Biochemist: The target is a DUF2769 domain-containing protein from Methanovulcanius yangii, possibly just one domain of it: MEKFLEMQKKMEEMSPEEKSEMIAKLRGMCICPQCASYTECMKEKDELIYCATGQSECLVRMKECICDECPVKPMMGLINTSYCMQGSEKELRGL

The starting binder is an antibody Fv: VH: EVQLVESGGGLVQPKGSLKLSCATSGFDFSFYFMHWVRQAPGKDLEWVARILIFMDVEATYYAASVKDRITISRDDSQSMLYLEMNSLRSEDTAMYYCVREVRIGPGLVFDFWGQGTTLTVSS VL: EIQMTQTTSSLSASLGDRVTISCRASQDIRNLLNWYQQQPDGAVKLLIYYASKLHSGVPSRFSGSGSGTDYSLTITNLEQEDIATYFCQQDLKKPSTFGGGTKLEIK

Modelled complex:
């Protein structure tokens, strides 16, 4: 089973508490605030992990994309980029 | 009462090996990237390595200056961080700190540091 | 790598004084700049993150400022416990890098 699909299956089996802990860890690994595309609007809303949460309403234009440098990407088997503009990994895969 | 306590430092000969340990308590160890940062006498702080285990996937990263000679590892069940160093050189002489990384707002910061353990590589 | 420069390696001041410690980055780091205090016994603690945000439990006499490539740490009303070495750190790009430190002594 492909790593992303395996991780999604594991997440579907998690309790609400386990999911909350996993989301907290993902937020801790996120490097979106280091990206030039991360705006003050995003900062004020404390937005993170667009790869899981989807497109930001704050973003009008991308200045760069650093998703290829993010530890979440290899750990969760992510294959797309520009999640803050385009949507979550799940959405981009049509899942 | 977050505590990070390094041990295992000492005097070693060139080309020798040493394993440093960091015992942690007072927080959920598995949540955090853990780092080693070192400071040679009279020199700048230098980041050495970091590690996280997430859903049984290990992420390790190393400074170029130490790659292939140093291995970072952790045991989340015992709340322990390790640094194994091989082929030691005089430039590895330093105070070694165990460090916790946390996200605070937009920042990724080293919010807790151990007291350090000293490694001295003899001439 | 991003180079961090603290041109002043040491300074002396009197109790109650105001001091400013400078830090310059080799490129724009977009306020991703942290300040740490290393005490004489080696203990290190976080003071300031994101250039100007005071970490919990840090006295308000500490403050951070700056943007782009130029940043400063200001300490007012110096106290005996402020004898330490102060480091800046960028966390925009890996590897995260530190300034050379500024040792503060109180006369």
């Amino acid at each position: 089973m492909e790593k992303f699909l395996e991780m999604q299956k594991k997440m579907e089996e998690m309790s609400p508490e386990e999911k909350s802990e996993m989301i907290a860890k993902l937020r801790g690994m996120c490097i979106c605030p280091q990206c030039a595309s991360y705006t003050e609007c995003m900062k004020e809303k404390d937005e993170l992990i667009y790869c899981a949460t989807g497109q930001s309403e704050c973003l009008v234009r991308m200045k760069e994309c650093i998703c290829d440098e993010c530890p979440v990407k290899p750990m969760m088997g992510l294959i797309n980029t520009s999640y803050c503009m385009q949507g979550s990994e799940k959405e981009l895969r049509g899942l | 009462e977050v505590q990070l306590v390094e041990s295992g430092g000492g005097l070693v000969q060139p080309k020798g090996s040493l394993k440093l340990s960091c015992a942690t308590s007072g927080f959920d160890f598995s949540f955090y990237f853990m780092h080693w940062v070192r400071q040679a006498p009279g020199k700048d702080l230098e980041w050495v390595a970091r590690i996280l285990i997430f859903m049984d996937v290990e992420a390790t990263y190393y400074a170029a200056s130490v790659k292939d000679r140093i291995t970072i590892s952790r045991d989340d069940s015992q709340s322990m961080l390790y640094l194994e160093m091989n082929s030691l050189r005089s430039e590895d002489t330093a105070m070694y700190y165990c460090v916790r990384e946390v996200r605070i707002g937009p920042g990724l910061v080293f919010d807790f540091w151990g007291q350090g353990t000293t490694l001295t590589v003899s001439s | 790598e991003i180079q961090m420069t603290q041109t002043t390696s040491s300074l002396s001041a009197s109790l109650g004084d105001r001091v400013t410690i400078s830090c310059r980055a080799s490129q724009d780091i977009r306020n991703l700049l942290n300040w740490y205090q290393q005490q004489p016994d080696g203990a290190v603690k976080l003071l300031i993150y994101y250039a100007s945000k005071l970490h919990s439990g840090v006295p308000s006499r500490f403050s951070g400022s700056g943007s782009g490539t130029d940043y400063s740490l200001t300490i007012t009303n110096l106290e005996q416990e402020d004898i330490a070495t102060y480091f800046c750190q960028q966390d925009l790009k890996k590897p995260s890098t530190f300034g050379g430190g500024t040792k503060l002594e109180i006369k």

Where do they meet?

Structural biologist: Numbering is sequential along each chain; antibody residues carry VH or VL, and the rest are the target's. CDR-H2 lies against a helical, methionine-rich patch including Met22, Met29 and Met75, with CDR-H1 beside Lys25. CDR-H3 and VL meet the stretch from Arg27 to Gln34, plus Lys43. All structures and outcomes here are computed, with nothing confirmed by experiment.

Biochemist: Take VH Ser30Tyr with VH Phe33Leu, in CDR-H1. The serine hydrogen-bonds to Lys25, and the phenylalanine rests on Met29 and Pro71.

Structural biologist: Predicted binding is essentially unchanged. VH Tyr30 makes a backbone hydrogen bond to Lys25, and VH Leu33 keeps Met29. VH Leu52 takes over Pro71, perhaps compensating. The parent sequence stays.

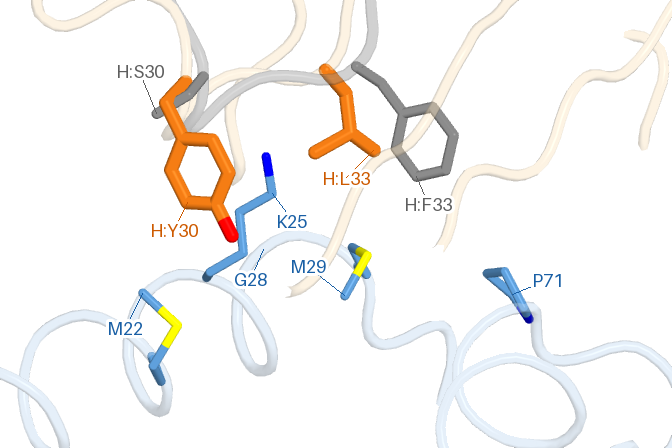
VH Ser30Tyr and Phe33Leu near Lys25, Met29 and Pro71, with old side chains gray, new ones orange and target residues blue. Dashes in these pictures mark polar contacts in a single prediction; the discussion ignores those that don't recur across predictions.

Biochemist: What about VH Pro106Val, in CDR-H3? The proline lies against Lys43.

Structural biologist: That is predicted to stabilize the complex and joins the parent sequence. Valine keeps Lys43, adds Pro33 and forms a backbone hydrogen bond to Gln34. Its branched side chain and the backbone NH that proline lacks may both help.

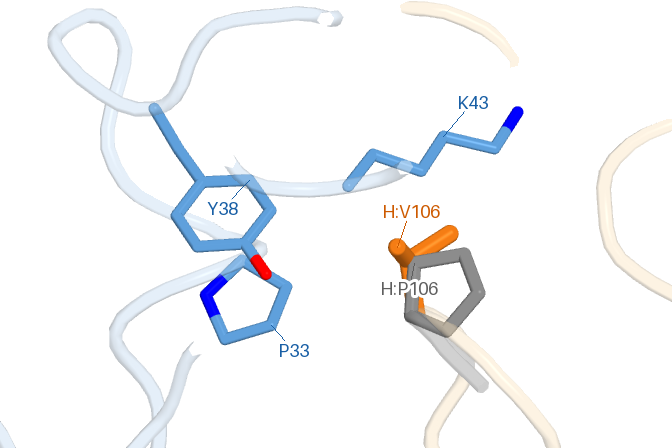
VH Pro106Val with Pro33, Tyr38 and Lys43.

Biochemist: Consider VH Leu52Ile, Val57Ile and Gly107Phe with VL Tyr50Arg. The old residues touch Met29, Met75, Gln34 (faintly) and Lys43, respectively.

Structural biologist: This mutant underperforms in silico and is dropped. VH Ile52 adds Pro71 and Met75, VH Ile57 only grazes the target, and VH Phe107 meets Lys43. VL Arg50 puts positive charge beside Lys43, so repulsion is plausible, though no edit is isolated.

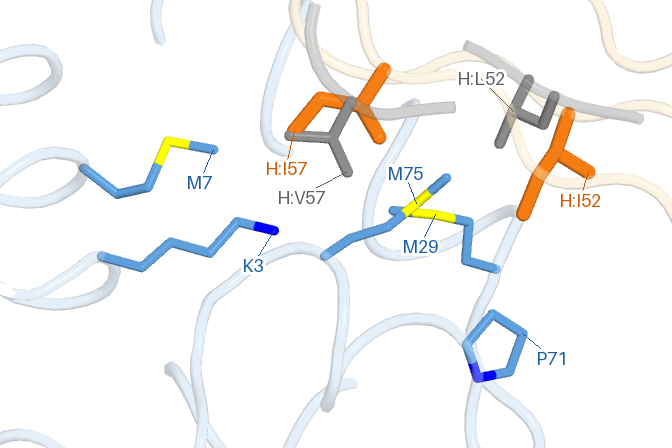
VH Leu52Ile and Val57Ile among Met7, Met29, Pro71 and Met75.

Biochemist: And VH Phe54Leu with VL Tyr50Arg? The phenylalanine nestles among Met22, Lys25, Leu26, Met29, Met75 and Met76; the tyrosine leans on Lys43.

Structural biologist: Predicted binding is sharply reduced, so neither is kept. The pose shifts, VH Leu54 has no stable contact, and VL Arg50 pairs with Asp46. The arginine may draw the antibody toward a new partner, but the edits' effects can't be separated.

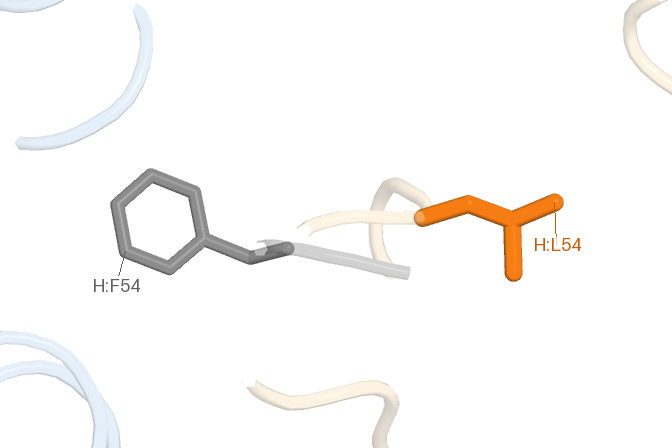
VH Phe54Leu, with the parent laid onto the mutant's pose and no target residue near enough to draw.

Biochemist: Now VH Phe31Glu, Ala59Leu, Arg103Glu and Val106Tyr. The phenylalanine touches Ala24 and Lys25, the alanine Met75, and the valine Pro33, Gln34 and Lys43. The arginine hydrogen-bonds to the backbone of Arg27 and Cys30 while contacting Pro33 and Leu48.

Structural biologist: The calculation strongly disfavors the set, and it is discarded. No reliable pose emerges. Glutamate can't donate hydrogen bonds to backbone carbonyls as arginine can, which is one possible cause.

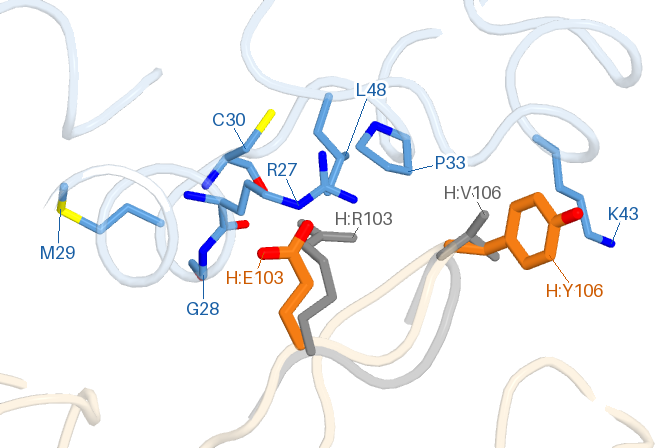
VH Arg103Glu and Val106Tyr laid onto the parent's pose, near Arg27, Cys30, Pro33 and Lys43.

Biochemist: What of VL Leu92Phe, in CDR-L3, where leucine contacts Gln34?

Structural biologist: It is predicted to destabilize the complex, so leucine stays. The ring still touches Gln34, but VL Arg30 loses its hydrogen bond to that residue's backbone. Extra bulk may disturb this neighbor.

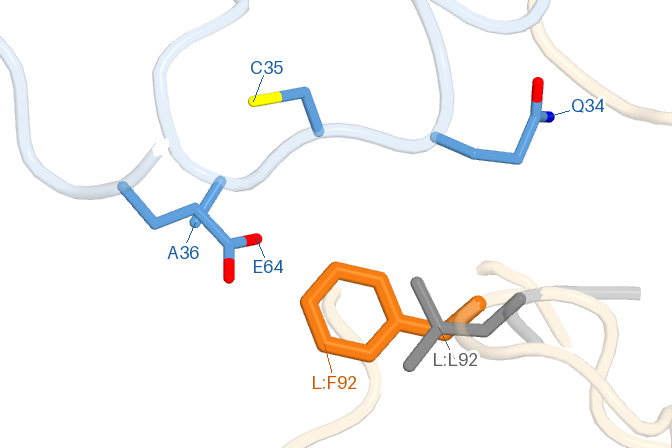
VL Leu92Phe beside Gln34, Cys35, Ala36 and Glu64.

Biochemist: Take VH Met55Gly, Val57Asn and Arg103Ser with VL Leu92Ile. The methionine contacts Met7, Lys10, Met14 and Met22, the valine Met75, the arginine Arg27 and Cys30, and the leucine Gln34.

Structural biologist: This underperforms badly in silico and is set aside. The antibody can't be placed with confidence. Removing nonpolar surface and the arginine's hydrogen bonds together probably costs too much.

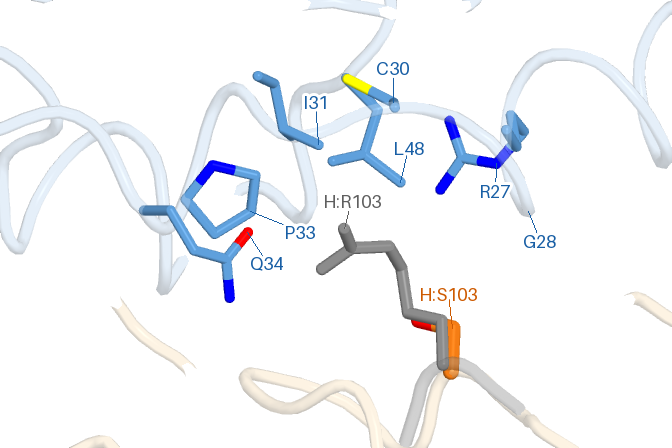
VH Arg103Ser laid onto the parent's pose, near Arg27, Cys30 and Leu48.

Biochemist: And VH Arg103Lys alone, at that contact with the Arg27 and Cys30 backbone?

Structural biologist: Predicted binding falls steeply, and arginine remains. Again there is no trustworthy pose. Charge alone seems insufficient; arginine's longer reach and flat guanidinium group probably let it bridge the carbonyls.

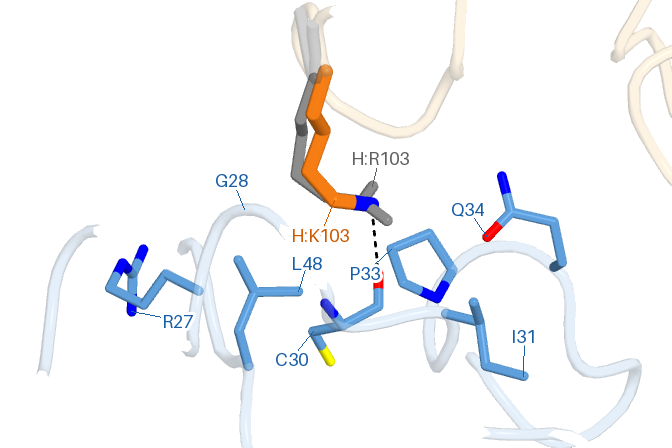
VH Arg103Lys with Arg27, Cys30, Pro33 and Leu48.

Biochemist: How about VH Ile53Glu, in CDR-H2? The isoleucine just brushes Met75.

Structural biologist: The calculation is about indifferent, so the parent sequence stands. Glutamate gains a salt bridge and a backbone hydrogen bond with Lys25. Meanwhile VH Leu52 trades Met29 for Pro71 and VH Met55 loses Met14, possibly offsetting the gain.

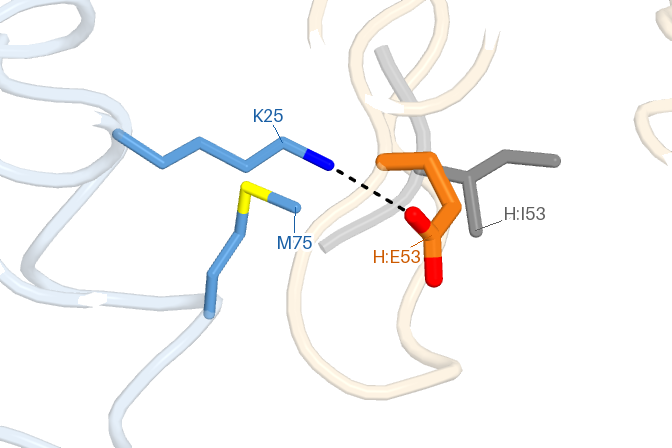
VH Ile53Glu with Lys25 and Met75.

Biochemist: Then VH Phe31Leu with VL Leu32Phe? The former sits on Ala24 and Lys25, the latter on Gln34.

Structural biologist: Predicted binding is improved, and both enter the parent sequence. VH Leu31 keeps Lys25, while VL Phe32 covers Pro33 as well as Gln34. VH Ile53 gains a backbone hydrogen bond to Lys25, and VH Val106 loses its bond to Gln34. Aromatic rings pack well against proline, which may contribute, though neither edit appears alone.

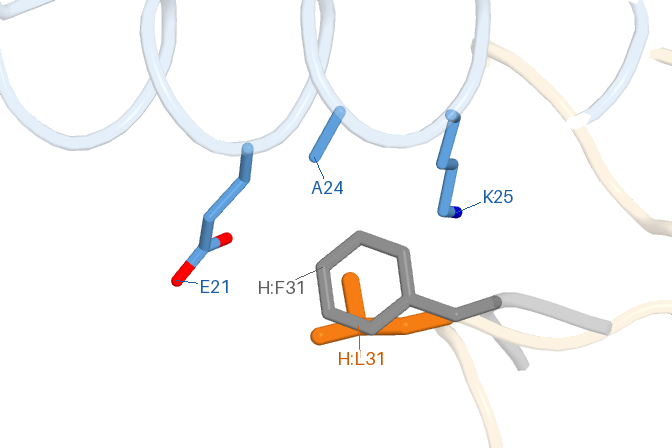
VH Phe31Leu beside Glu21, Ala24 and Lys25.

Biochemist: Consider VH Asp28Asn and Val57Asn. The aspartate is near the like-charged Glu21, and the valine now skims Lys3, Met7 and Met75.

Structural biologist: The pair is predicted to destabilize the complex greatly and is dropped. With no dependable pose, contacts can't explain it. Removing a repulsion should help, so I suspect the polar asparagine among methionines.

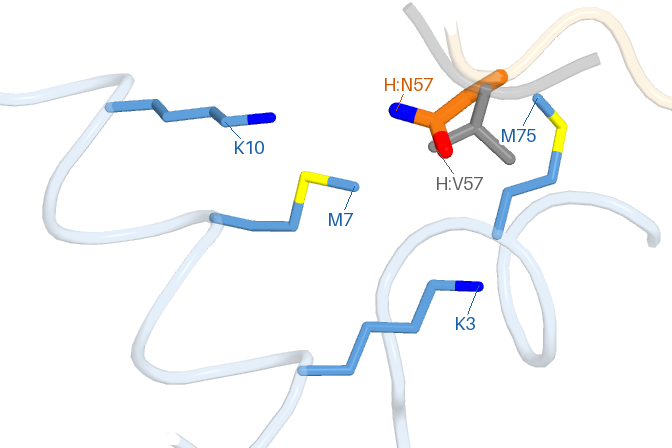
VH Val57Asn laid onto the parent's pose, near Lys3, Met7 and Met75.

Biochemist: What about VH Leu52Ile, Ile53Glu and Phe54Leu with VL Asp91Gln? The leucine touches Met29, and the phenylalanine fills the methionine patch. The isoleucine and aspartate make backbone hydrogen bonds with Lys25 and Gln34, respectively.

Structural biologist: This mutant outperforms in silico and becomes the parent sequence. VH Ile52 spans Met29, Pro71 and Met75, VH Glu53 forms a salt bridge with Lys25, and VL Gln91 hardly reaches Gln34. VH Leu54 stays seated this time, giving up only Met75. The loop seems to repack as a unit, so no single edit earns the credit.

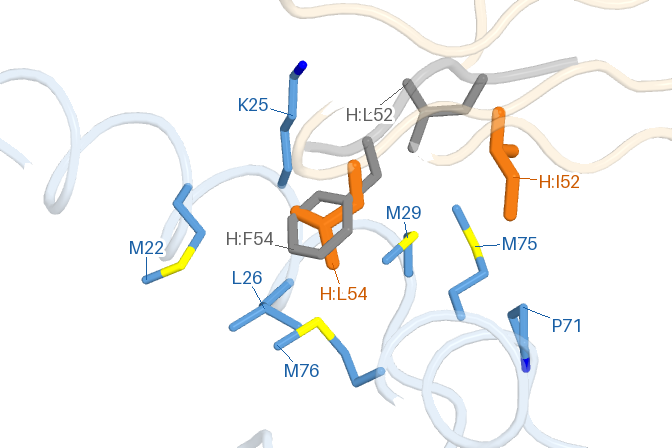
VH Phe54Leu and Leu52Ile among Met22, Leu26, Met29, Pro71 and Met75.

Biochemist: And VH Leu54Phe with VH Val57Asn? The leucine lies among Met22, Lys25, Leu26, Met29 and Met76, and the valine now rests on Met7 and Met75.

Structural biologist: It is disfavored by the calculation and not kept. VH Phe54 adds Met7 and Met75, but VH Asn57 makes only glancing contact and VH Met55 loses Met76. Every mutant carrying this asparagine fares worse, suggesting a polar mismatch, though it always comes with other edits.

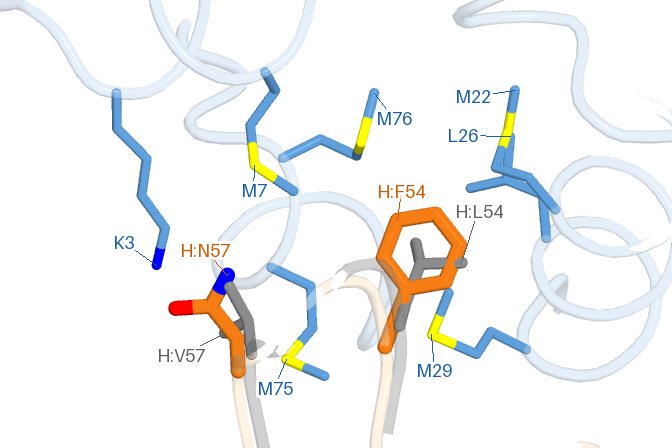
VH Leu54Phe and Val57Asn near Met7, Met22, Met29 and Met75.

Biochemist: Now VH Phe33His with VH Arg103Ser. The ring covers Lys25, Gly28 and Met29; the arginine still holds Arg27, Cys30 and Leu48.

Structural biologist: Predicted binding is greatly reduced, and both are discarded. No credible pose results. Serine is probably too short to replace the arginine's hydrogen bonds, and the more polar histidine may add to the loss.

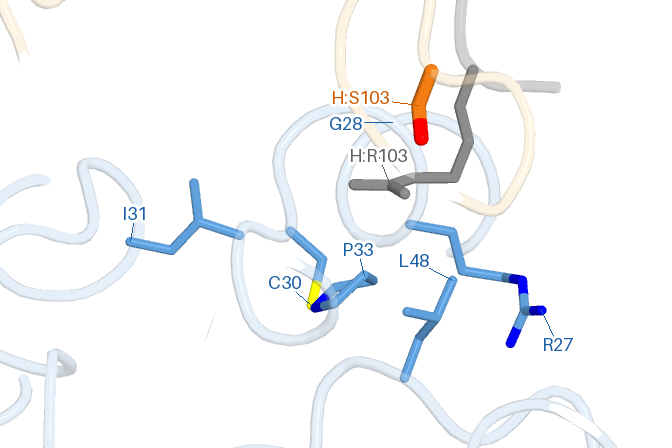
VH Arg103Ser with Arg27, Cys30 and Leu48.

Biochemist: What does VH Arg103Lys do in the present parent sequence, with those same arginine contacts?

Structural biologist: It underperforms by a wide margin in silico, so arginine stays. Lysine touches Gly28 and bonds to the Cys30 backbone, but misses Arg27 and Leu48, while VH Leu54 loses Met22. That supports the idea that guanidinium bridging matters.

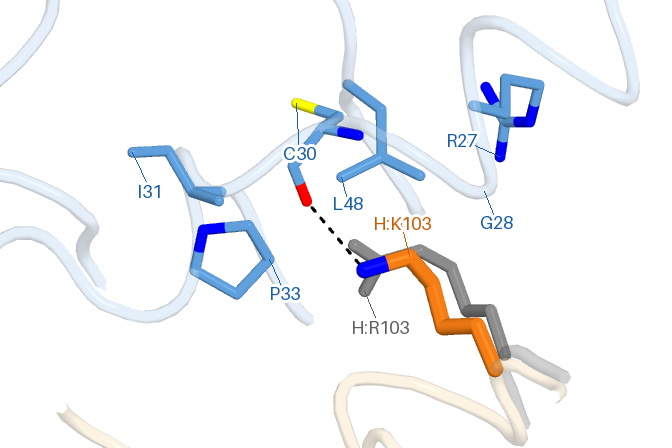
VH Arg103Lys with Arg27, Gly28, Cys30 and Leu48.

Biochemist: Which design comes out best?

Structural biologist: The one with VH Phe31Leu, Leu52Ile, Ile53Glu, Phe54Leu and Pro106Val, plus VL Leu32Phe and Asp91Gln. It far outperforms the start in silico, with a confidently modelled interface: VH: EVQLVESGGGLVQPKGSLKLSCATSGFDFSLYFMHWVRQAPGKDLEWVARIIELMDVEATYYAASVKDRITISRDDSQSMLYLEMNSLRSEDTAMYYCVREVRIGVGLVFDFWGQGTTLTVSS VL: EIQMTQTTSSLSASLGDRVTISCRASQDIRNFLNWYQQQPDGAVKLLIYYASKLHSGVPSRFSGSGSGTDYSLTITNLEQEDIATYFCQQQLKKPSTFGGGTKLEIK

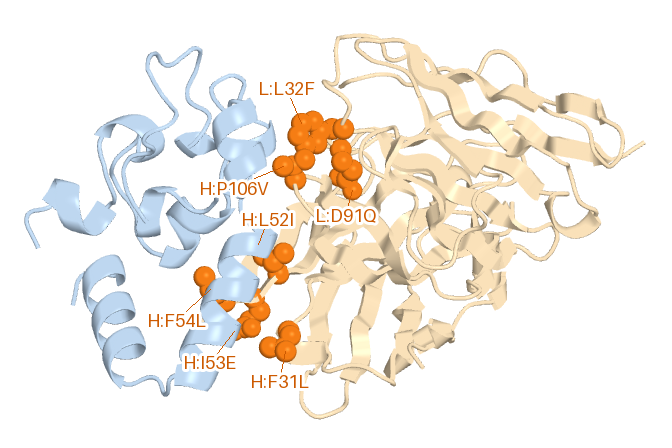
The final complex, with the target pale blue, the antibody pale orange and side chains that differ from the start as orange spheres.

Biochemist: So what does this target want from a binder?

Structural biologist: Most clearly, the predictions favor arginine at VH 103, bonded to the backbone of Arg27 and Cys30. They favor nonpolar side chains at VH 33, 52, 54, 55 and 57 against the methionine patch. Around Pro33 and Gln34 they favor valine at VH 106, leucine at VL 92 and, less certainly, phenylalanine at VL 32. Glutamate at VH 53 can pair with Lys25 but brings no computed gain alone. They disfavor replacing VH Arg103, even with lysine, and phenylalanine at VL 92. On evidence from combined edits only, they also argue against asparagine at VH 57 and arginine at VL 50, beside Lys43.